# Shaping a minibinder against a TonB domain

A lysine on one of the target's helices stands out in this site: the starting binder packs against it, hydrogen-bonds to it and pairs with its charge. The target is a TonB C-terminal domain-containing protein from Sphingomonas, and the binder is a 64-residue helical miniprotein. All structures and outcomes here are computed rather than measured, so real binding may differ.

Target sequence: MIALFLALQAAASVVAPPTDWSALPPLRLSTTPDYPALMTQFVHDEVAAGRCAAPPAVAGKVSIKVDMVVLISPSGDTLRIVPKAINCPTVEQFAAGVVQKAARGNLAGAPPASDSWYRTGMTLSW

Starting binder: SEPEENKKEIDRLFNELVAKKASYKILKPLEKIIEYYLDDGESDDPIIQESIIAILRGYLAKLN

The predicted pose of the binder on its target:
């Protein structure tokens, strides 16, 4: 019983993201990733299909921001990425995958001393 | 889930989109996104695989 609960508790504590993201340190990358233009096209098509509601255009531009928190291990590995819920599940998971690919082997500076949460985001405009 | 099981699920979902005659306007950009994610040979990353699965399931829901 205790060993099973300890295993479940450890998994749950690693998985739970913080509720206040504003105090988290930003995720810093050693090199800026080069995102292909098809990433913007995917999000545009999700909005056009009605699977994602975008905010009104500002100065003729529509922008969607996906805020995320990223759990980084002491080895520099990404353990979890949690996108902020914006009622766009496909766009949310897409953005998480883009950040995961961009962050792999690309973290700036020393990794944390223990599993630690960072904030990051992805903005797509058209 | 296991990386091999995720790869099978990705193949199954993509083939289902093709069998349901998803338009080329959907399939071509989708193939390029999947190629981008799997480029550099990191097809066993569970976060990437789960992102692809979620995208494919989202498109399939549109067609049903």
């Amino acid at each position: 019983m205790i060993a099973l609960f300890l295993a479940l508790q450890a998994a749950a504590s690693v998985v739970a993201p913080p509720t206040d993201w504003s105090a988290l340190p930003p995720l810093r990358l050693s090199t800026t990733p080069d995102y292909p233009a098809l990433m913007t096209q995917f999000v545009h098509d999700e909005v056009a299909a009605g699977r994602c509601a975008a905010p009104p255009a500002v100065a003729g531009k529509v922008s969607i921001k996906v805020d995320m928190v990223v759990l980084i291990s002491p080895s520099g590995d990404t353990l979890r990425i949690v996108p902020k819920a914006i009622n766009c599940p496909t766009v949310e998971q897409f953005a998480a995958g883009v950040v995961q690919k961009a962050a792999r082997g690309n973290l700036a500076g020393a990794p944390p001393a223990s599993d630690s949460w960072y904030r990051t985001g992805m903005t797509l405009s058209w | 889930s296991e990386p091999e099981e995720n790869k099978k699920e990705i193949d199954r979902l993509f083939n289902e989109l093709v069998a349901k005659k998803a338009s080329y306007k959907i399939l071509k950009p989708l193939e390029k996104i999947i190629e981008y994610y799997l480029d550099d040979g990191e097809s066993d990353d569970p976060i990437i695989q789960e992102s692809i699965i979620a995208i494919l399931r989202g498109y399939l829901a549109k067609l049903n």

That lysine is the target's Lys101. The binder meets it and the surrounding surface with helix 2, helix 3 and the loop between them. Each variant is made from and compared with the reference, meaning the best design so far.

## Helices 2 and 3 and their connecting loop

Would you keep the variant with K32Y and S51Y, or drop it?

Prediction: Drop it; modelled binding suffers. In the reference, Lys32 on helix 2 rests against the target's Leu38, and Ser51 on helix 3 hydrogen-bonds to the backbone of target Gln93. The variant has no reliable placement on the target, and neither bulky tyrosine can be blamed alone.

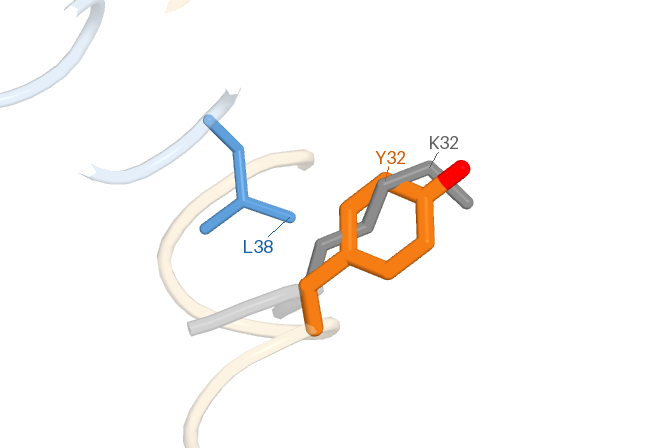
K32Y near target Leu38, overlaid on the reference pose, with the old side chain gray, the new one orange and the target's residues blue. These views use one predicted model apiece and draw its polar contacts as dashes; the text counts only contacts that most of the models share.

If you try I48G in the binder, what outcome do you anticipate?

Prediction: A decline in expected binding. Ile48 on helix 3 fits against the target's Gly97, Gln100 and Lys101. The variant's pose is uncertain, but glycine probably leaves a gap, since target Gly97 has no side chain to fill the space either.

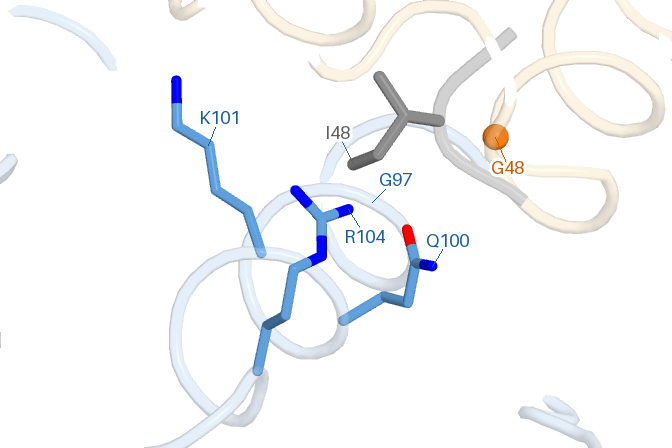
I48G with target Gly97, Gln100, Lys101 and Arg104.

Is binding to the target preserved in the K32L variant?

Prediction: No, computed binding is reduced. Leucine might seem a natural replacement for Lys32 beside the target's Leu38, yet no dependable complex emerges. The contacts do not explain why.

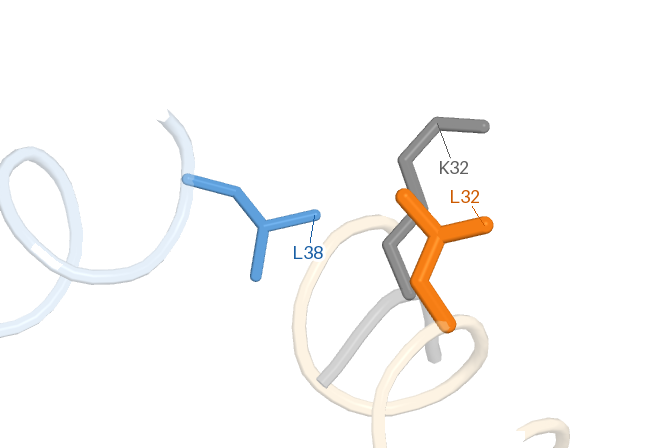
K32L overlaid on the reference pose, beside target Leu38.

Would you keep or drop a variant combining K32I and Y36D?

Prediction: Drop it; binding is expected to weaken. Besides replacing Lys32, it removes Tyr36 of helix 2, which lies against the target's Pro36, Met39 and Lys101. The new contacts are uncertain, and either edit could be responsible.

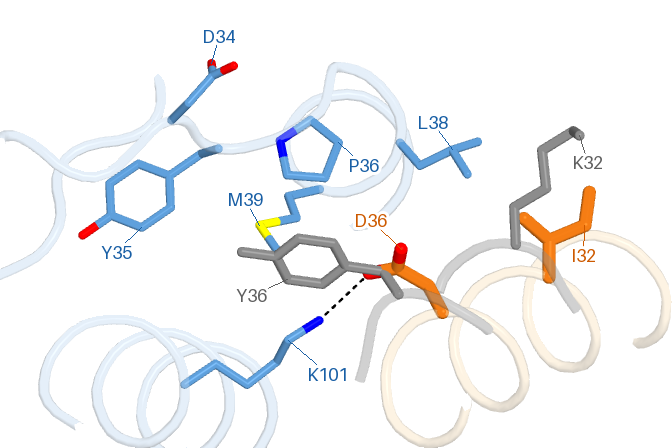
Y36D and K32I with target residues including Pro36, Leu38, Met39 and Lys101.

What do you expect I47H to do to binding?

Prediction: A decline in modelled binding. Ile47 on helix 3 leans on the target's Gln100. Histidine's flat, polar ring may be a poor substitute for a branched hydrocarbon, although the variant's pose is too doubtful to show this.

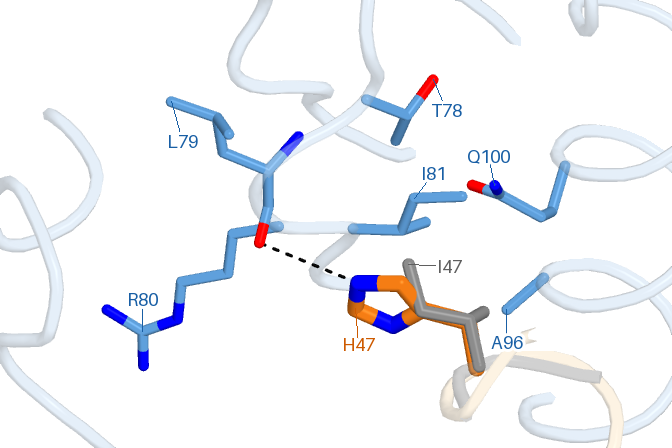
I47H with target residues including Thr78, Ile81 and Gln100.

Does binding hold up with Y36D alone?

Prediction: No, it is predicted to fall, even with the binder's Lys32 intact. No clear docking arrangement emerges. Short, charged aspartate presumably cannot replace the broad ring that covers the target's Pro36, Met39 and Lys101.

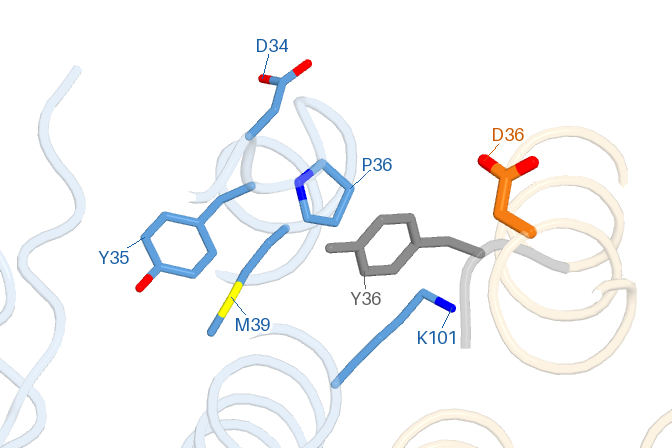
Y36D with target Asp34, Tyr35, Pro36, Met39 and Lys101.

Is D45P an edit to keep or to drop?

Prediction: Drop it; computed binding suffers. Asp45 in the binder's loop hydrogen-bonds to target Gln100 and forms a salt bridge with target Arg104. Proline's side chain can do neither, and it restricts the backbone. Either effect could matter, as the resulting pose is unreliable.

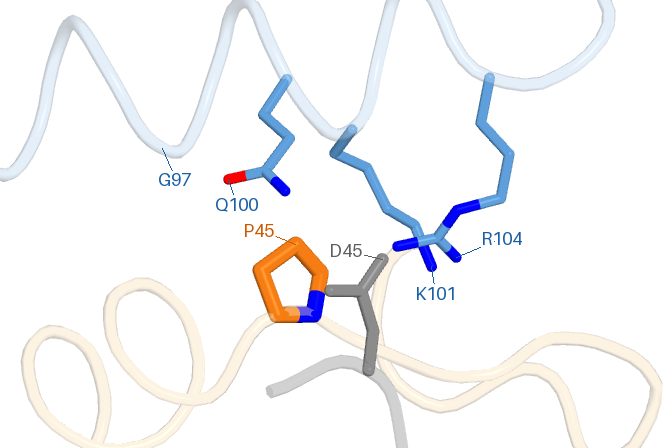
D45P with target Gly97, Gln100, Lys101 and Arg104.

What outcome would you anticipate from I48D?

Prediction: Weaker expected binding. Aspartate could in principle pair with the target's Lys101, but the variant finds no convincing placement. Together with I48G, this suggests that binder position 48 needs nonpolar bulk over target Gly97.

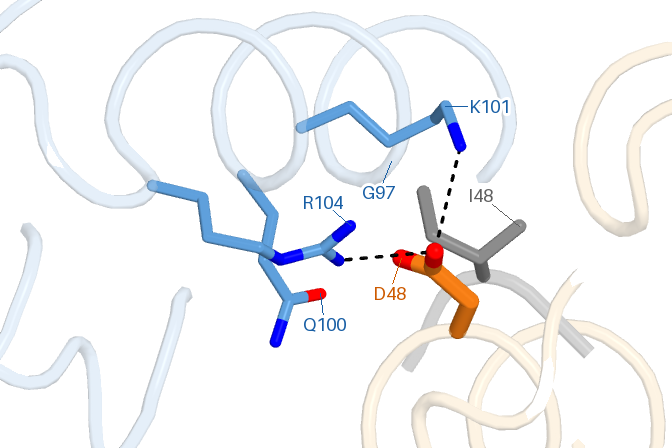
I48D with target Gly97, Gln100, Lys101 and Arg104.

Is binding preserved with I47K?

Prediction: No, modelled binding drops, and the starting design remains the reference. Ile47 touches target Gln100, whereas the lysine's contacts cannot be assigned with confidence. Since histidine also fares worse, this position probably prefers a hydrophobic side chain.

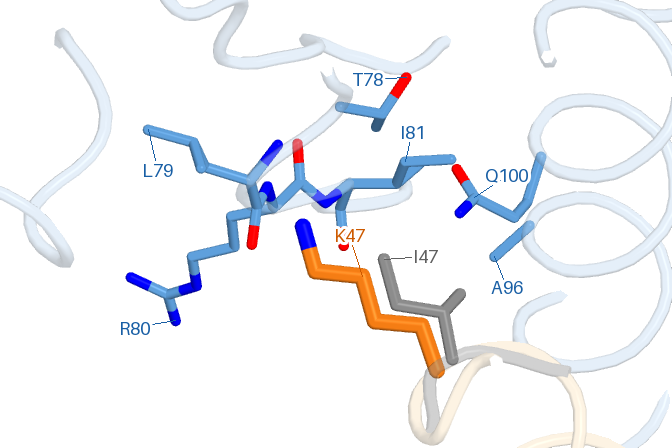
I47K overlaid on the reference pose, with target residues including Thr78, Arg80, Ile81 and Gln100.

Would you keep the E42F variant or drop it?

Prediction: Keep it; predicted binding improves, making this the new reference. In the binder's loop, Glu42 touches only target Arg104, while phenylalanine also reaches target Lys101. The backbone of binder Gly41 gains a hydrogen bond to Arg104, although binder Asp40 loses its salt bridge to Lys101. Farther away, the like charges of binder Lys62 and target Arg51 are no longer close. The benefit could come from adding the ring or from removing the glutamate.

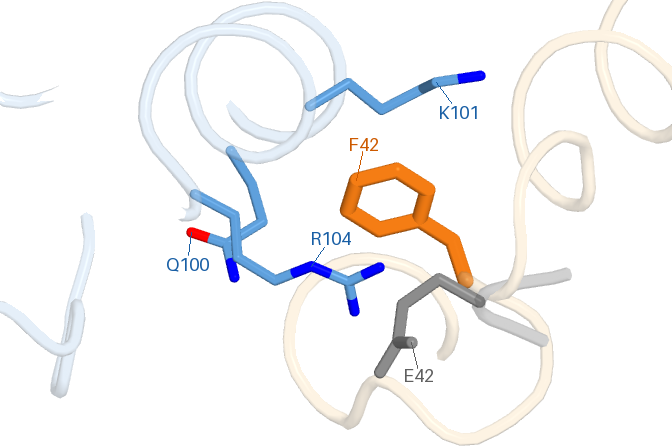
E42F with target Gln100, Lys101 and Arg104.

## Around the rim of the site

If you try G58I, what happens to binding?

Prediction: An improvement in computed binding, and the edit is carried forward. Gly58 on helix 3 only grazes the target's Thr90, while isoleucine sits against both Pro89 and Thr90, probably filling unused space. Binder Tyr59 also reaches Thr90, and binder Ile55 exchanges its contact with target Phe42 for one with target Gln93.

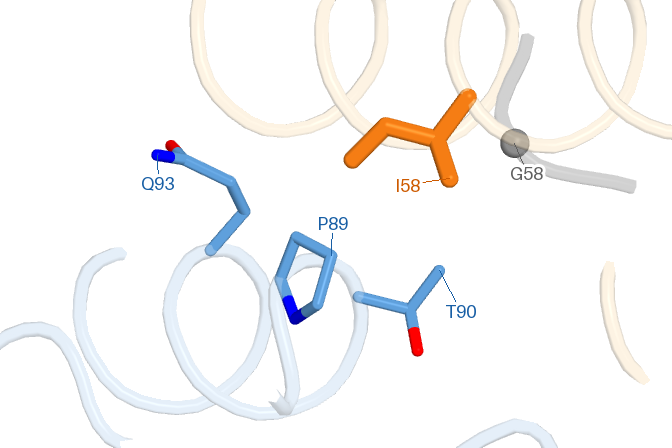
G58I with target Pro89, Thr90 and Gln93.

Is binding preserved when the binder carries F42A?

Prediction: Yes, modelled binding is essentially preserved; the reference keeps its phenylalanine. Alanine still touches target Arg104 but not Lys101. The hydrogen bond from binder Gly41 disappears, as does the contact between binder Ile48 and target Gly97. Because these losses cost so little, the earlier gain may owe more to removing glutamate than to adding a ring.

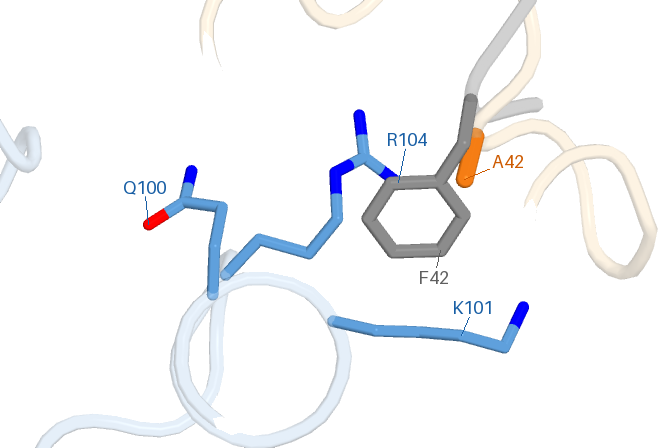
F42A with target Gln100, Lys101 and Arg104.

Would you keep or drop P29M?

Prediction: Keep it; expected binding improves, and the edit joins the reference. Pro29 on helix 2 makes no consistent contact, whereas methionine reaches the target's Leu38, Gln41 and Phe42. Its long, flexible side chain seems to suit this largely nonpolar patch, even though binder Ile33 loses touch with Leu38.

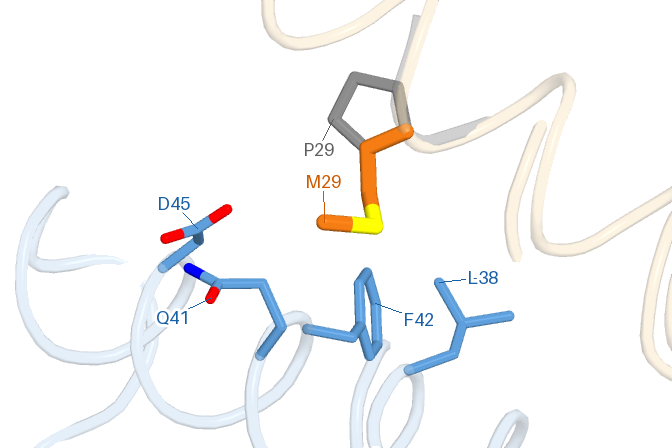
P29M with target Leu38, Gln41, Phe42 and Asp45.

What change in binding do you anticipate from D39S?

Prediction: Essentially none in the model, so the reference stands. Asp39 in the binder's loop hydrogen-bonds to target Lys101 through its backbone. Serine keeps that bond and adds another from its side chain, which may gain little in competition with water.

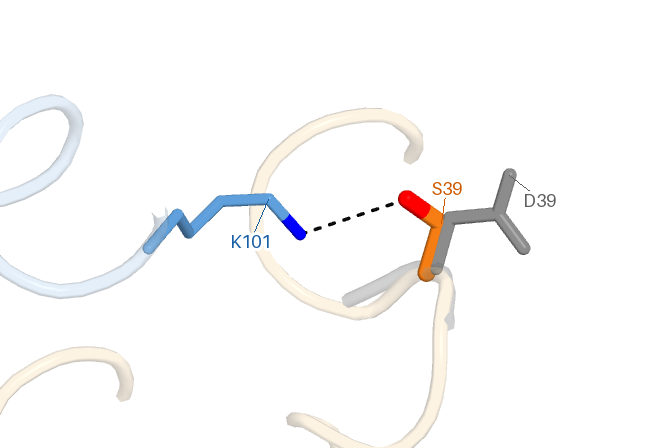
D39S beside target Lys101.

## The faces of the binder's helices

Is binding preserved in the variant with I47L and S51R?

Prediction: No, computed binding is reduced, and neither edit is kept. Leu47 touches the target's Thr78 and Gln100, as isoleucine does. Ser51 only skims the target in this reference, while arginine meets target Ala96 and hydrogen-bonds to Gln93 and the backbone of Ile81.

Elsewhere, binder Tyr37 loses its backbone hydrogen bond to target Lys101, and binder Asp45 and Lys62 lose their packing against target Gln100 and Arg51, respectively. New local bonds may come at the expense of the wider fit, though the effects of the two edits cannot be separated.

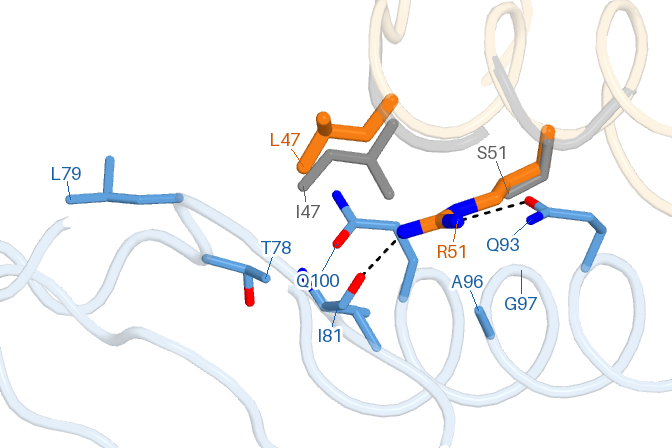
I47L and S51R with target residues including Thr78, Ile81, Gln93, Ala96 and Gln100.

Would you keep or drop the pair I26V and D39F?

Prediction: Either way; predicted binding hardly shifts, and the reference stays. Position 26 on helix 2 just brushes target Arg51 with either side chain. Binder position 39 keeps its bond to target Lys101, which needs only the backbone. Binder Lys62 loses contact with Arg51 at no evident net cost.

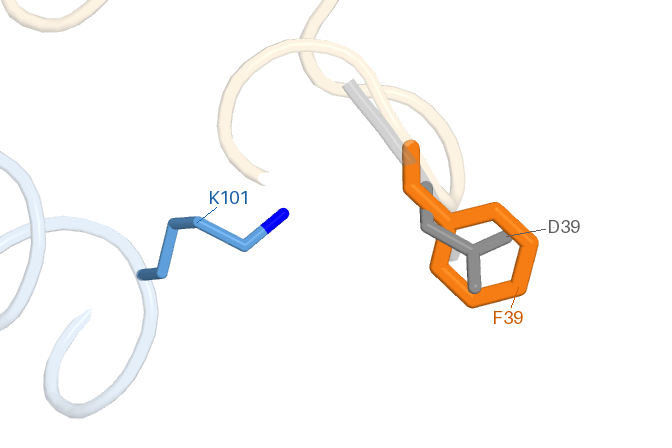
D39F beside target Lys101.

What would you expect from I33M?

Prediction: Essentially no change in modelled binding, so Ile33 stays. On helix 2 it contacts the target's Phe42 and Phe94, while methionine retains only Phe94. Nonpolar cover for that ring may be enough.

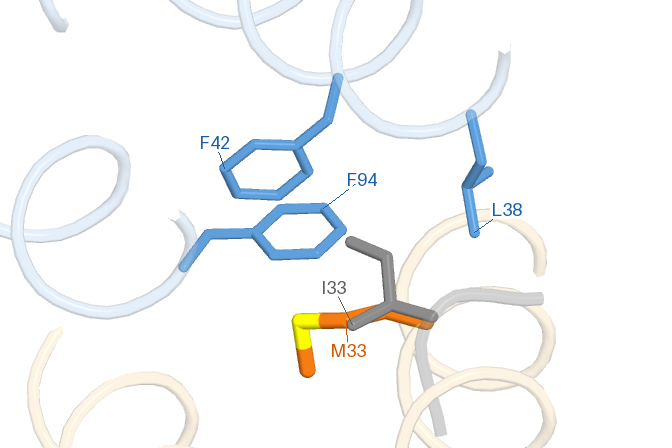
I33M with target Leu38, Phe42 and Phe94.

Is binding preserved with Y37L and K62R together?

Prediction: Preserved and greatly improved in the model; both edits enter the reference. On helix 2, Leu37 gives up tyrosine's hydrogen bond to the backbone of target Phe94. It still nestles against the target's Phe94 and Gly97 and keeps its own backbone bond to Lys101.

On helix 3, Arg62 lies against target Arg51 as lysine does, and adds a salt bridge to target Glu46 while bringing its positive charge near that of Arg51. A better fit for the smaller leucine, the new charge pair, or both could explain the gain, since neither edit is tested alone.

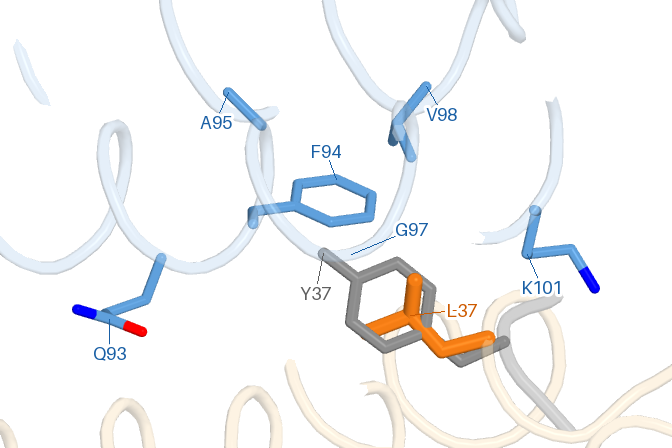
Y37L with target residues including Phe94, Gly97, Val98 and Lys101.

## The whole interface

The best design overall carries P29M, Y37L, E42F, G58I and K62R. It is predicted to bind far better than the start, and its interface is modelled with confidence.

Final binder: SEPEENKKEIDRLFNELVAKKASYKILKMLEKIIEYLLDDGFSDDPIIQESIIAILRIYLARLN

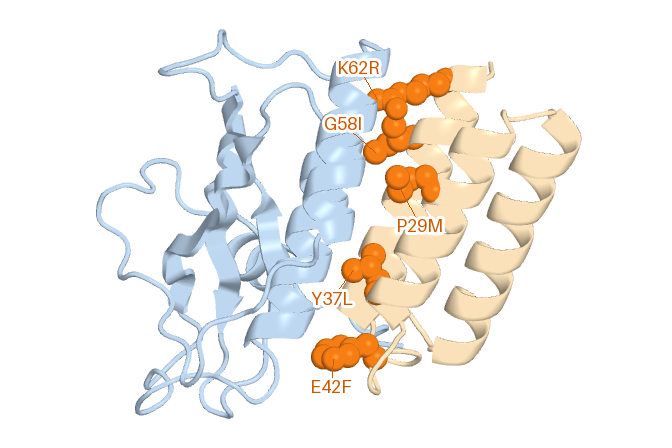
The final complex, with the target pale blue, the binder pale orange and the side chains that differ from the start shown as orange spheres.

## What this target wants from a binder

The predictions favor a broad hydrophobic face. The binder's Ile33, Tyr36, Leu37 and Ile55 gather around target Phe94, while its Ile47 and Ile48 cover the region around target Gly97 and Gln100. Nonpolar side chains extend this face at the rim, with Met29 against target Gln41 and Phe42, and Ile58 against target Pro89 and Thr90.

Around that face, they favor matched polar groups: binder Asp45 with target Gln100 and Arg104, and binder backbone with target Lys101. Binder Tyr59 and Arg62 both engage target Glu46, though the support for Arg62 comes only in combination with Leu37. There is latitude at binder positions 26 and 39, position 33 accepts methionine, and position 42 takes phenylalanine or alanine.

The predictions argue against histidine or lysine at binder position 47, glycine or aspartate at 48, aspartate at 36, glutamate at 42 and proline at 45. They also favor retaining Lys32 and, more tentatively, a small residue at 51, where large side chains appear only in paired edits. An added hydrogen bond is not enough reason to keep an edit, so check what the rest of the interface gives up for it.